# Nanobody substitutions at the surface of a Streptomyces DUF5071 protein

The site on this Streptomyces DUF5071 domain-containing protein poses a mixed chemical problem. Exposed aromatic, methionine and proline side chains lie among aspartates and polar backbone groups, so a binder must cover greasy surface without stranding groups that need hydrogen bonds. All structures and binding outcomes here are computed rather than measured.

Target sequence: MPDPTPAARSLSQAIDGGDSRQVNETTREFVEKLTFATADEILAMLEDVLTEDWMALPPWARNLAYRLACLQRPDDPQLLREAASDLLSFGPDWDTFAEDLKRRAAKLE

Starting nanobody: QLQLVESGGGLVQAGGSMRLSCAASRNSGIYYMGWHRQAPGKQRELVAKIFEDYTKYADSVKGRFTISRDNTKNTVYLQMNSLKVEDTAVYYCAAELHFSPEKYWGQGTQVTVSS

The predicted pose of the binder on its target:
Amino acid sequence: MPDPTPAARSLSQAIDGGDSRQVNETTREFVEKLTFATADEILAMLEDVLTEDWMALPPWARNLAYRLACLQRPDDPQLLREAASDLLSFGPDWDTFAEDLKRRAAKLE
Amino acid sequence: QLQLVESGGGLVQAGGSMRLSCAASRNSGIYYMGWHRQAPGKQRELVAKIFEDYTKYADSVKGRFTISRDNTKNTVYLQMNSLKVEDTAVYYCAAELHFSPEKYWGQGTQVTVSS
């Protein structure tokens, strides 16, 4: 069962510890677990981890998680809006991607 | 080509205060900024991290250190109060990017707390 939650926690701890070898190893494990996870498993991981600590995951990890979930559920407007909201939290570099997601959600509703 | 420049370190007596600054050469792509420190013979550890109104602190500095950020200047600050000898370390500014696991680090500034 490819539960990404433990890998996400390990990545968070490694980043805070500053050991580059550990960061590389936990990054690889995290990406692998996400790649094989269902959208439900990804979203459960995000809820668990980010509720405990909003800053637990770096933006690239949050973005990858939402992108993989959206690939699995491209016709779920609530998911697309959740992903867009998360991207907008990180400033103007993501605004065009977030607007695209919101446009797709509106078209489905 | 992100550059982080720390300033404000030096020698201070125990119980004293010090403020560190870190200026980023650009704002693009950065979202988490923060401070780590490394004491002699120890591993580098997180001190504080900030994004907008969200802050995170190591347990050892909670209540004594305050991180803040001035987005108009691309600058993060660390106000260190009630300093202890155990706070002696090289303090590094760090920035985490939106798109990459890569962290950017400053050159470090020495903080020495004498008893």

Numbering is sequential along each chain and follows no antibody scheme. Each candidate is built on and compared with the reference, the best design so far.

## CDR2 and CDR1 against the hydrophobic patch

The first candidate carries F51L+Y54V+K56Y in CDR2. Binder Phe51 rests against target Ser89 and Phe90, Tyr54 covers target Trp54 and Met55, and Lys56 forms salt bridges with target Asp16 and Asp53. Predicted binding is worse than that of the starting design. No reliable pose emerges; lost aromatic surface and lost charge pairing are both possible causes.

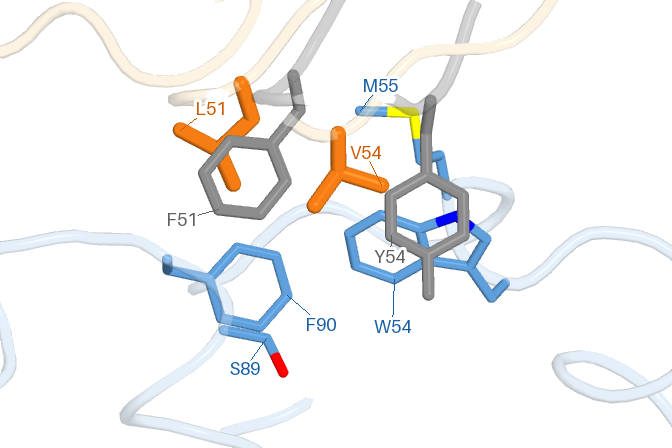
F51L and Y54V beside target Trp54, Met55, Ser89 and Phe90, with old side chains gray, new ones orange and target residues blue. Each close-up shows one of several predicted models, with close polar atoms joined by dashes; the text goes by what most predictions agree on, which may be fewer bonds.

Y32V+Y54I+E96L alters Tyr54 together with CDR1 Tyr32, which contacts target Met55 and hydrogen-bonds to the Leu57 backbone, and CDR3 Glu96, which grazes target Ile15 and Pro58. Per the model, the combination probably lowers affinity. The binder cannot be placed confidently, and no single substitution can be blamed.

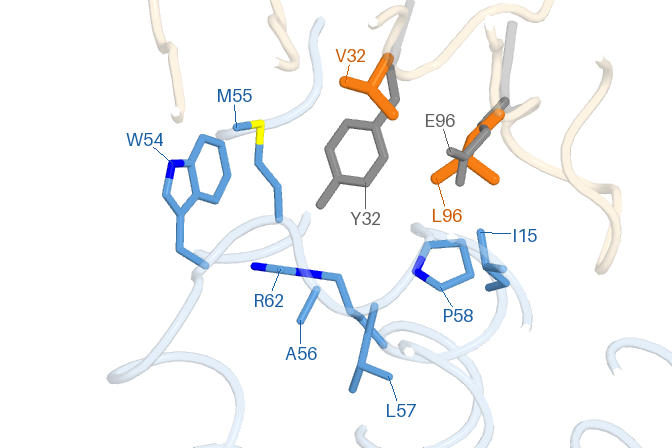
Y32V and E96L near target Ile15, Met55, Leu57 and Pro58.

Y31G removes a CDR1 ring that lies against target Pro59 and Phe90. Compared with the reference, predicted binding is far stronger, and Y31G is carried forward. Gly31 only brushes Pro59, so its contacts do not explain the gain. Less bulk or greater backbone freedom may let neighboring Tyr32 settle against the target.

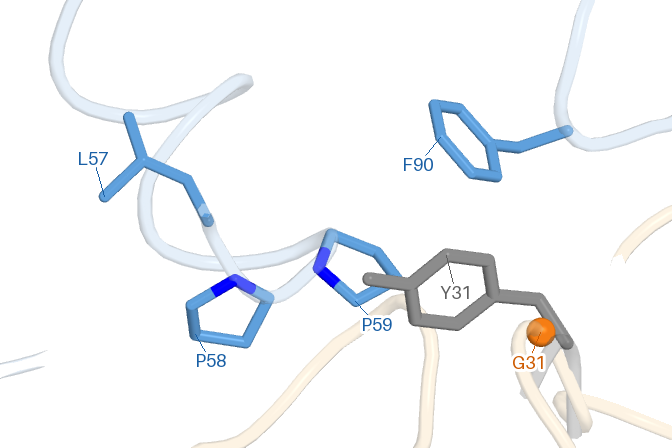
Y31G with target Leu57, Pro58, Pro59 and Phe90.

E52R reverses the charge of a CDR2 residue that hardly reaches target Ser89. The substitution leaves predicted affinity about the same and is not kept. Arg52 contacts Ser89 and bonds to its backbone, while binder Lys56 loses contact with target Met55, changes that may offset each other.

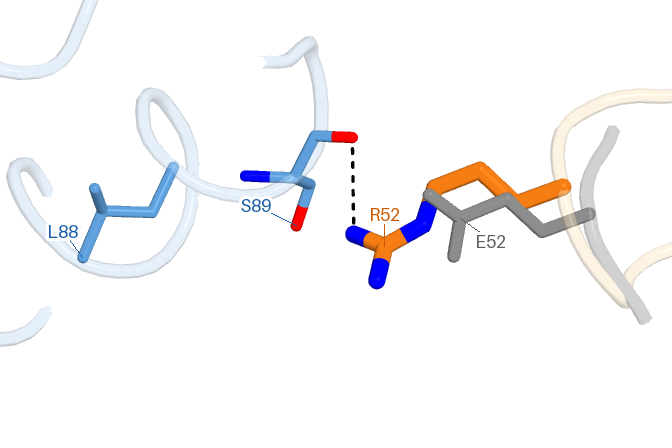
E52R with target Leu88 and Ser89.

Y32V+Y54E+E96M replaces Tyr32, now spanning target Met55, Leu57, Pro58, Pro59 and Phe90, along with Tyr54 on target Trp54 and Met55 and the lightly engaged Glu96. With the binder so modified, computed affinity falls sharply. There is no dependable pose, but removing two well-seated tyrosines is a plausible cause.

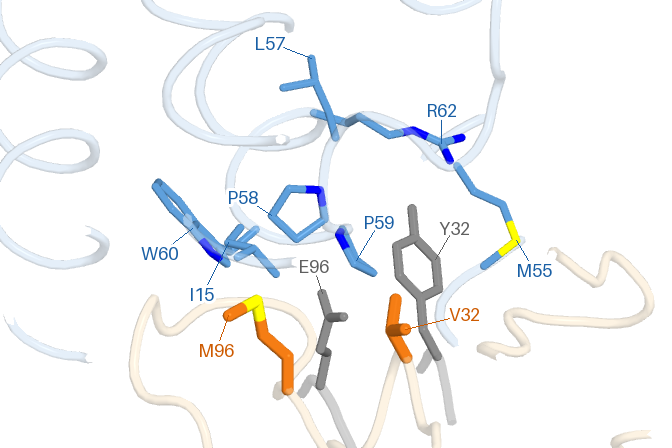
Y32V and E96M near target Ile15, Met55, Leu57 and Pro59.

Consider F51H, which changes a CDR2 ring touching target Trp54, Met55, Ser89 and Phe90. It is predicted to help binding and joins Y31G in the reference. His51 stays against Trp54 and Phe90 and hydrogen-bonds to the Ser89 backbone, while binder Glu96 gains contact with target Pro59. A polar ring probably suits this boundary between aromatic side chains and exposed backbone.

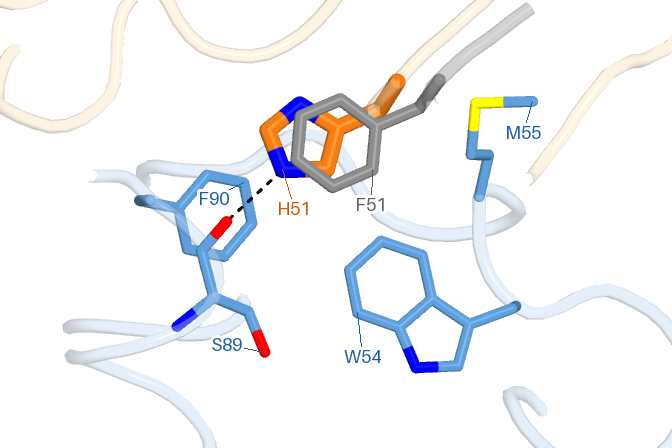
F51H among target Trp54, Met55, Ser89 and Phe90.

## Around target Ile15, Asp16 and Pro59

K49Y+T55V+H98M spans two loops. In CDR2, Lys49 pairs with target Asp16 and touches Met55, which binder Thr55 only skims. In CDR3, His98 contacts target Pro59, Asn63, Phe90 and Trp94, hydrogen-bonding to the last. Modelled binding is far worse than that of the reference. Tyr49 and Met98 preserve the packing and Val55 remains peripheral, but the salt bridge and the Trp94 bond disappear. These polar losses may outweigh a new backbone bond from Met98 to target Trp60.

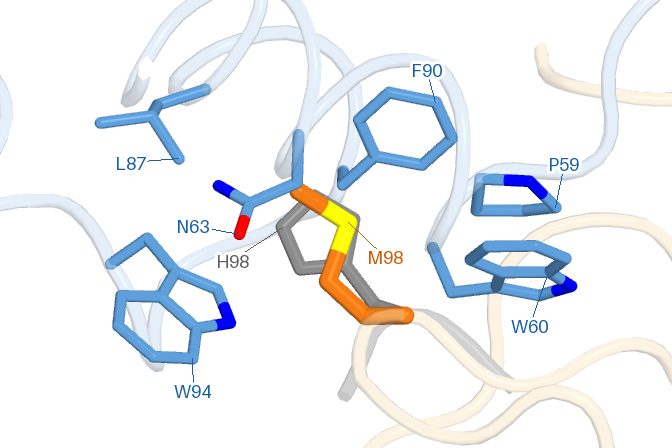
H98M with target Pro59, Trp60, Asn63, Phe90 and Trp94.

Y32H shrinks the CDR1 side chain that covers five target residues and bonds to the Leu57 backbone. The model indicates that it probably lowers affinity. His32 retains only Met55 and Pro59, apparently being too short to fill the space or make the hydrogen bond.

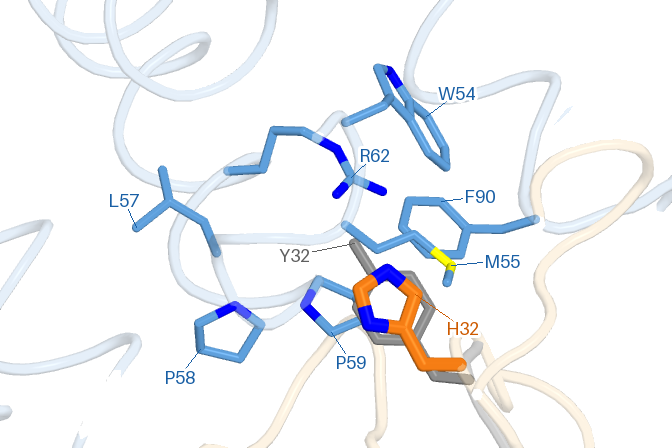
Y32H with target Met55, Leu57, Pro58, Pro59 and Phe90.

E96D shortens the CDR3 glutamate lying against target Pro59. Relative to the reference, expected binding is weaker. Asp96 scarcely reaches the proline, although binder Lys49 gains a bond to the target Met55 backbone. Since charge is conserved, reach is the likely difference.

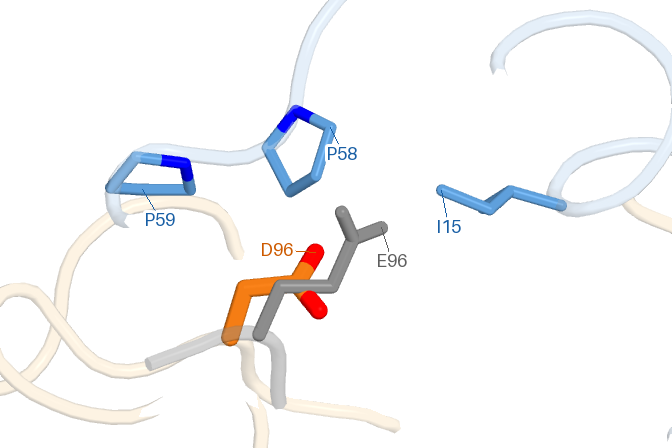
E96D with target Ile15, Pro58 and Pro59.

K103I replaces a CDR3 lysine that makes only glancing contact with target Ile15. The substitution boosts predicted affinity and enters the reference. Ile103 sits against Ile15, probably a better match for that aliphatic surface than a charged chain. In the framework, His36 gains a bond to the target Ile15 backbone and Trp105 meets target Gly18. Binder Glu96 loses its packing against target Pro59, and His98 its bond to target Trp94.

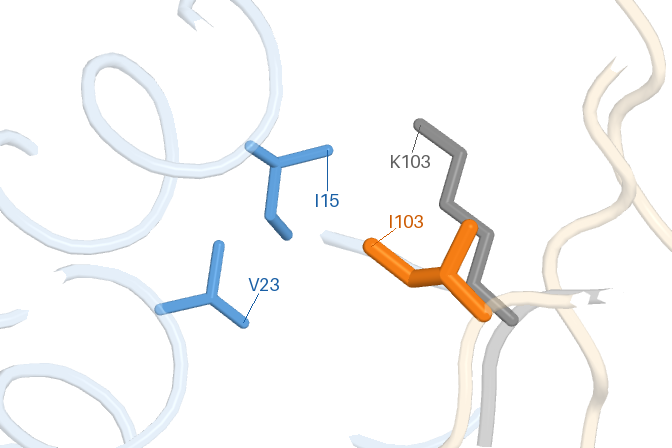
K103I with target Ile15 and Val23.

Y32F removes only the hydroxyl from the tyrosine that covers the hydrophobic patch and bonds to target Leu57. With this change, modelled affinity falls. Phe32 keeps target Trp54, Met55, Pro59 and Phe90 but loses Leu57 and Pro58, suggesting that the hydroxyl both supplies a bond and positions the ring.

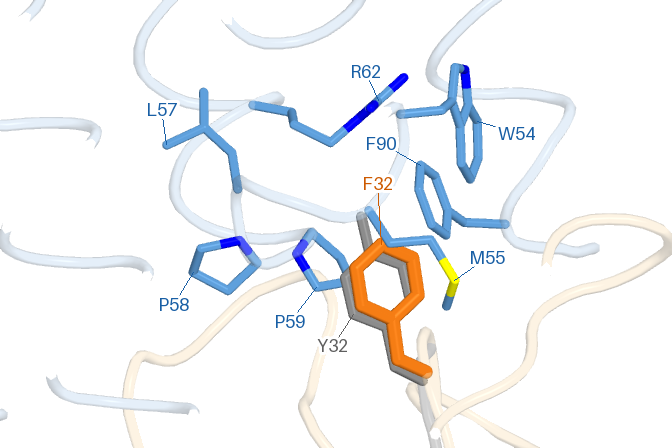
Y32F with target Trp54, Met55, Leu57, Pro59 and Phe90.

## Loop contacts from target Trp54 to Asp93

Next comes E52R+Y54R+P101A. Glu52 sits at the edge of target Ser89, Tyr54 covers target Trp54 and Met55, and CDR3 Pro101 rests on target Trp60. The combination is predicted to help binding, and all three substitutions are kept. Arg52 bonds to the backbone of target Leu88, Ser89 and Gly91, Arg54 lies against target Trp54, and Ala101 retains the Trp60 contact. Binder Gly29 and His98 regain bonds to target Asp93 and Trp94, respectively. Arginine's multiple donors suit backbone carbonyls, but E52R alone is neutral in the earlier background, so the credit belongs to the set.

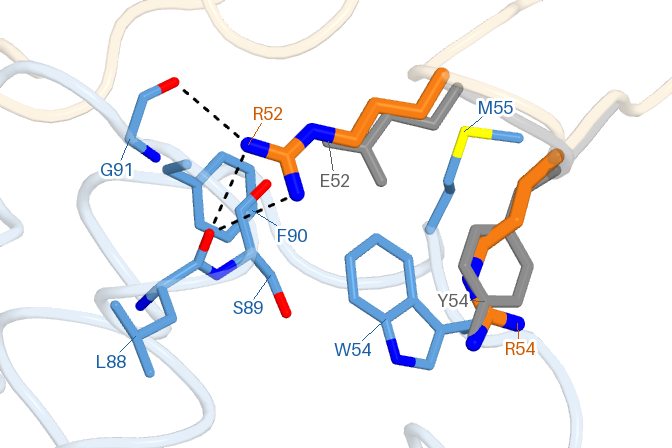
E52R and Y54R with target Trp54, Leu88, Ser89 and Gly91.

R52S+R54Y+A101L changes the same positions, which engage the target's backbone around Ser89, its Trp54 and its Trp60. Computed binding is worse than that of the reference. Tyr54 covers target Trp54 and Met55, and Leu101 still meets target Trp60, but Ser52 makes no lasting contact. Loss of the Arg52 hydrogen bonds is the likeliest reason, though it is not isolated.

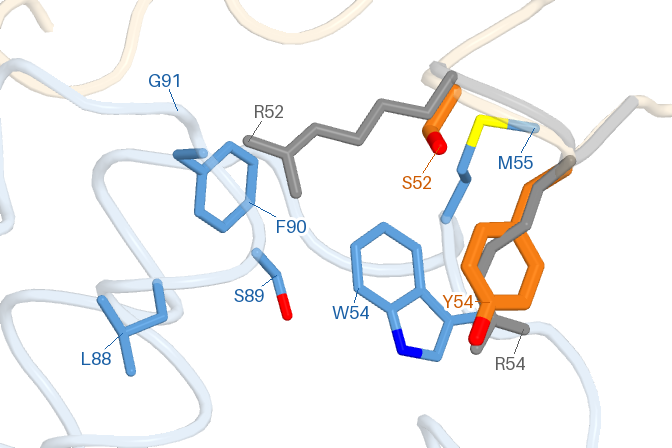
R52S and R54Y with target Trp54, Met55, Leu88, Ser89 and Gly91.

G29I adds a branched side chain where the CDR1 backbone bonds to target Asp93. According to the model, it probably reduces affinity. Ile29 finds no stable partner, and binder Ser28 also loses its bond to Asp93. The loop may need glycine's small size or flexibility to approach the aspartate.

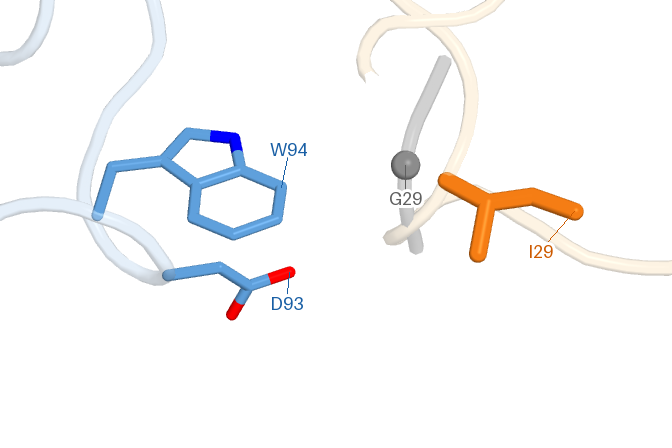
G29I with target Asp93 and Trp94.

R54G deletes the CDR2 side chain lying against target Trp54. Against the reference, predicted binding is far weaker. Gly54 merely grazes target Met55, and binder Arg52 loses its bond to target Ser89. A large side chain here probably both covers the tryptophan and steadies the loop.

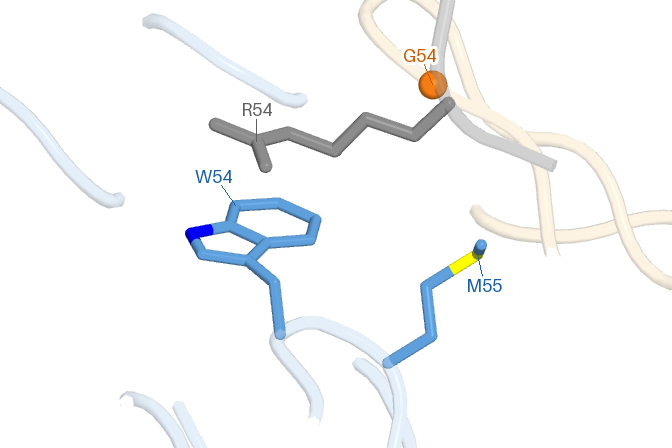
R54G with target Trp54 and Met55.

Y32W enlarges the CDR1 ring that bonds to target Leu57 and touches Met55, Pro58, Pro59 and Phe90. The substitution severely compromises expected affinity. Trp32 keeps the packing and adds target Trp54, but the Leu57 bond is gone, as are the bonds from binder Ser28 and Gly29 to target Asp93. The larger ring plausibly displaces CDR1.

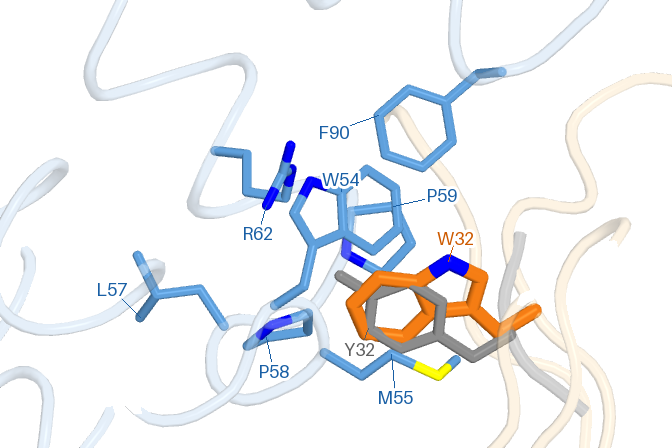
Y32W with target Trp54, Met55, Leu57, Pro59 and Phe90.

## The interface as a whole

The best design carries Y31G+F51H+E52R+Y54R+P101A+K103I and is predicted, with a confidently modelled interface, to bind far better than the start.

Final sequence: QLQLVESGGGLVQAGGSMRLSCAASRNSGIGYMGWHRQAPGKQRELVAKIHRDRTKYADSVKGRFTISRDNTKNTVYLQMNSLKVEDTAVYYCAAELHFSAEIYWGQGTQVTVSS

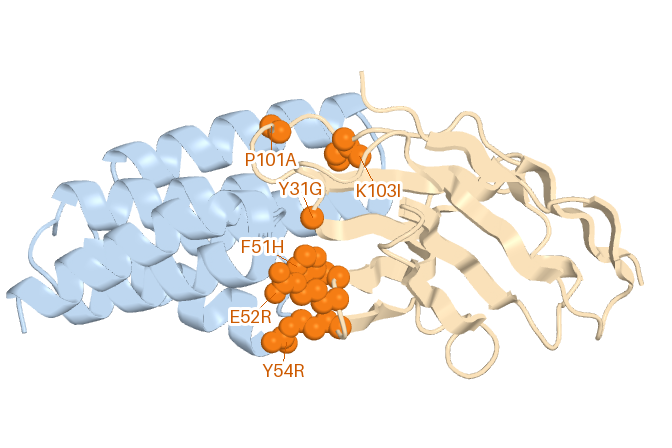
The final complex, with the target pale blue, the binder pale orange and side chains that differ from the start as orange spheres.

The predictions favor close packing combined with hydrogen bonds to the target's backbone. In CDR1, they favor tyrosine at 32, covering the proline patch and bonding to target Leu57, with glycines at 29 and 31. In CDR2, they favor a polar ring at 51 and a large side chain at 54 over target Trp54, with Arg52 favored in company with Arg54 and Ala101. In CDR3, they prefer glutamate to aspartate at 96 and an aliphatic residue at 103 against target Ile15 and Val23.

Binder Lys49 and Lys56, which pair with target aspartates, and His98, which bonds to target Trp94, also appear worth preserving, although they are varied only in combinations. The predictions disfavor bulk at 29 or 31, glycine at 54, and even aromatic replacements for Tyr32.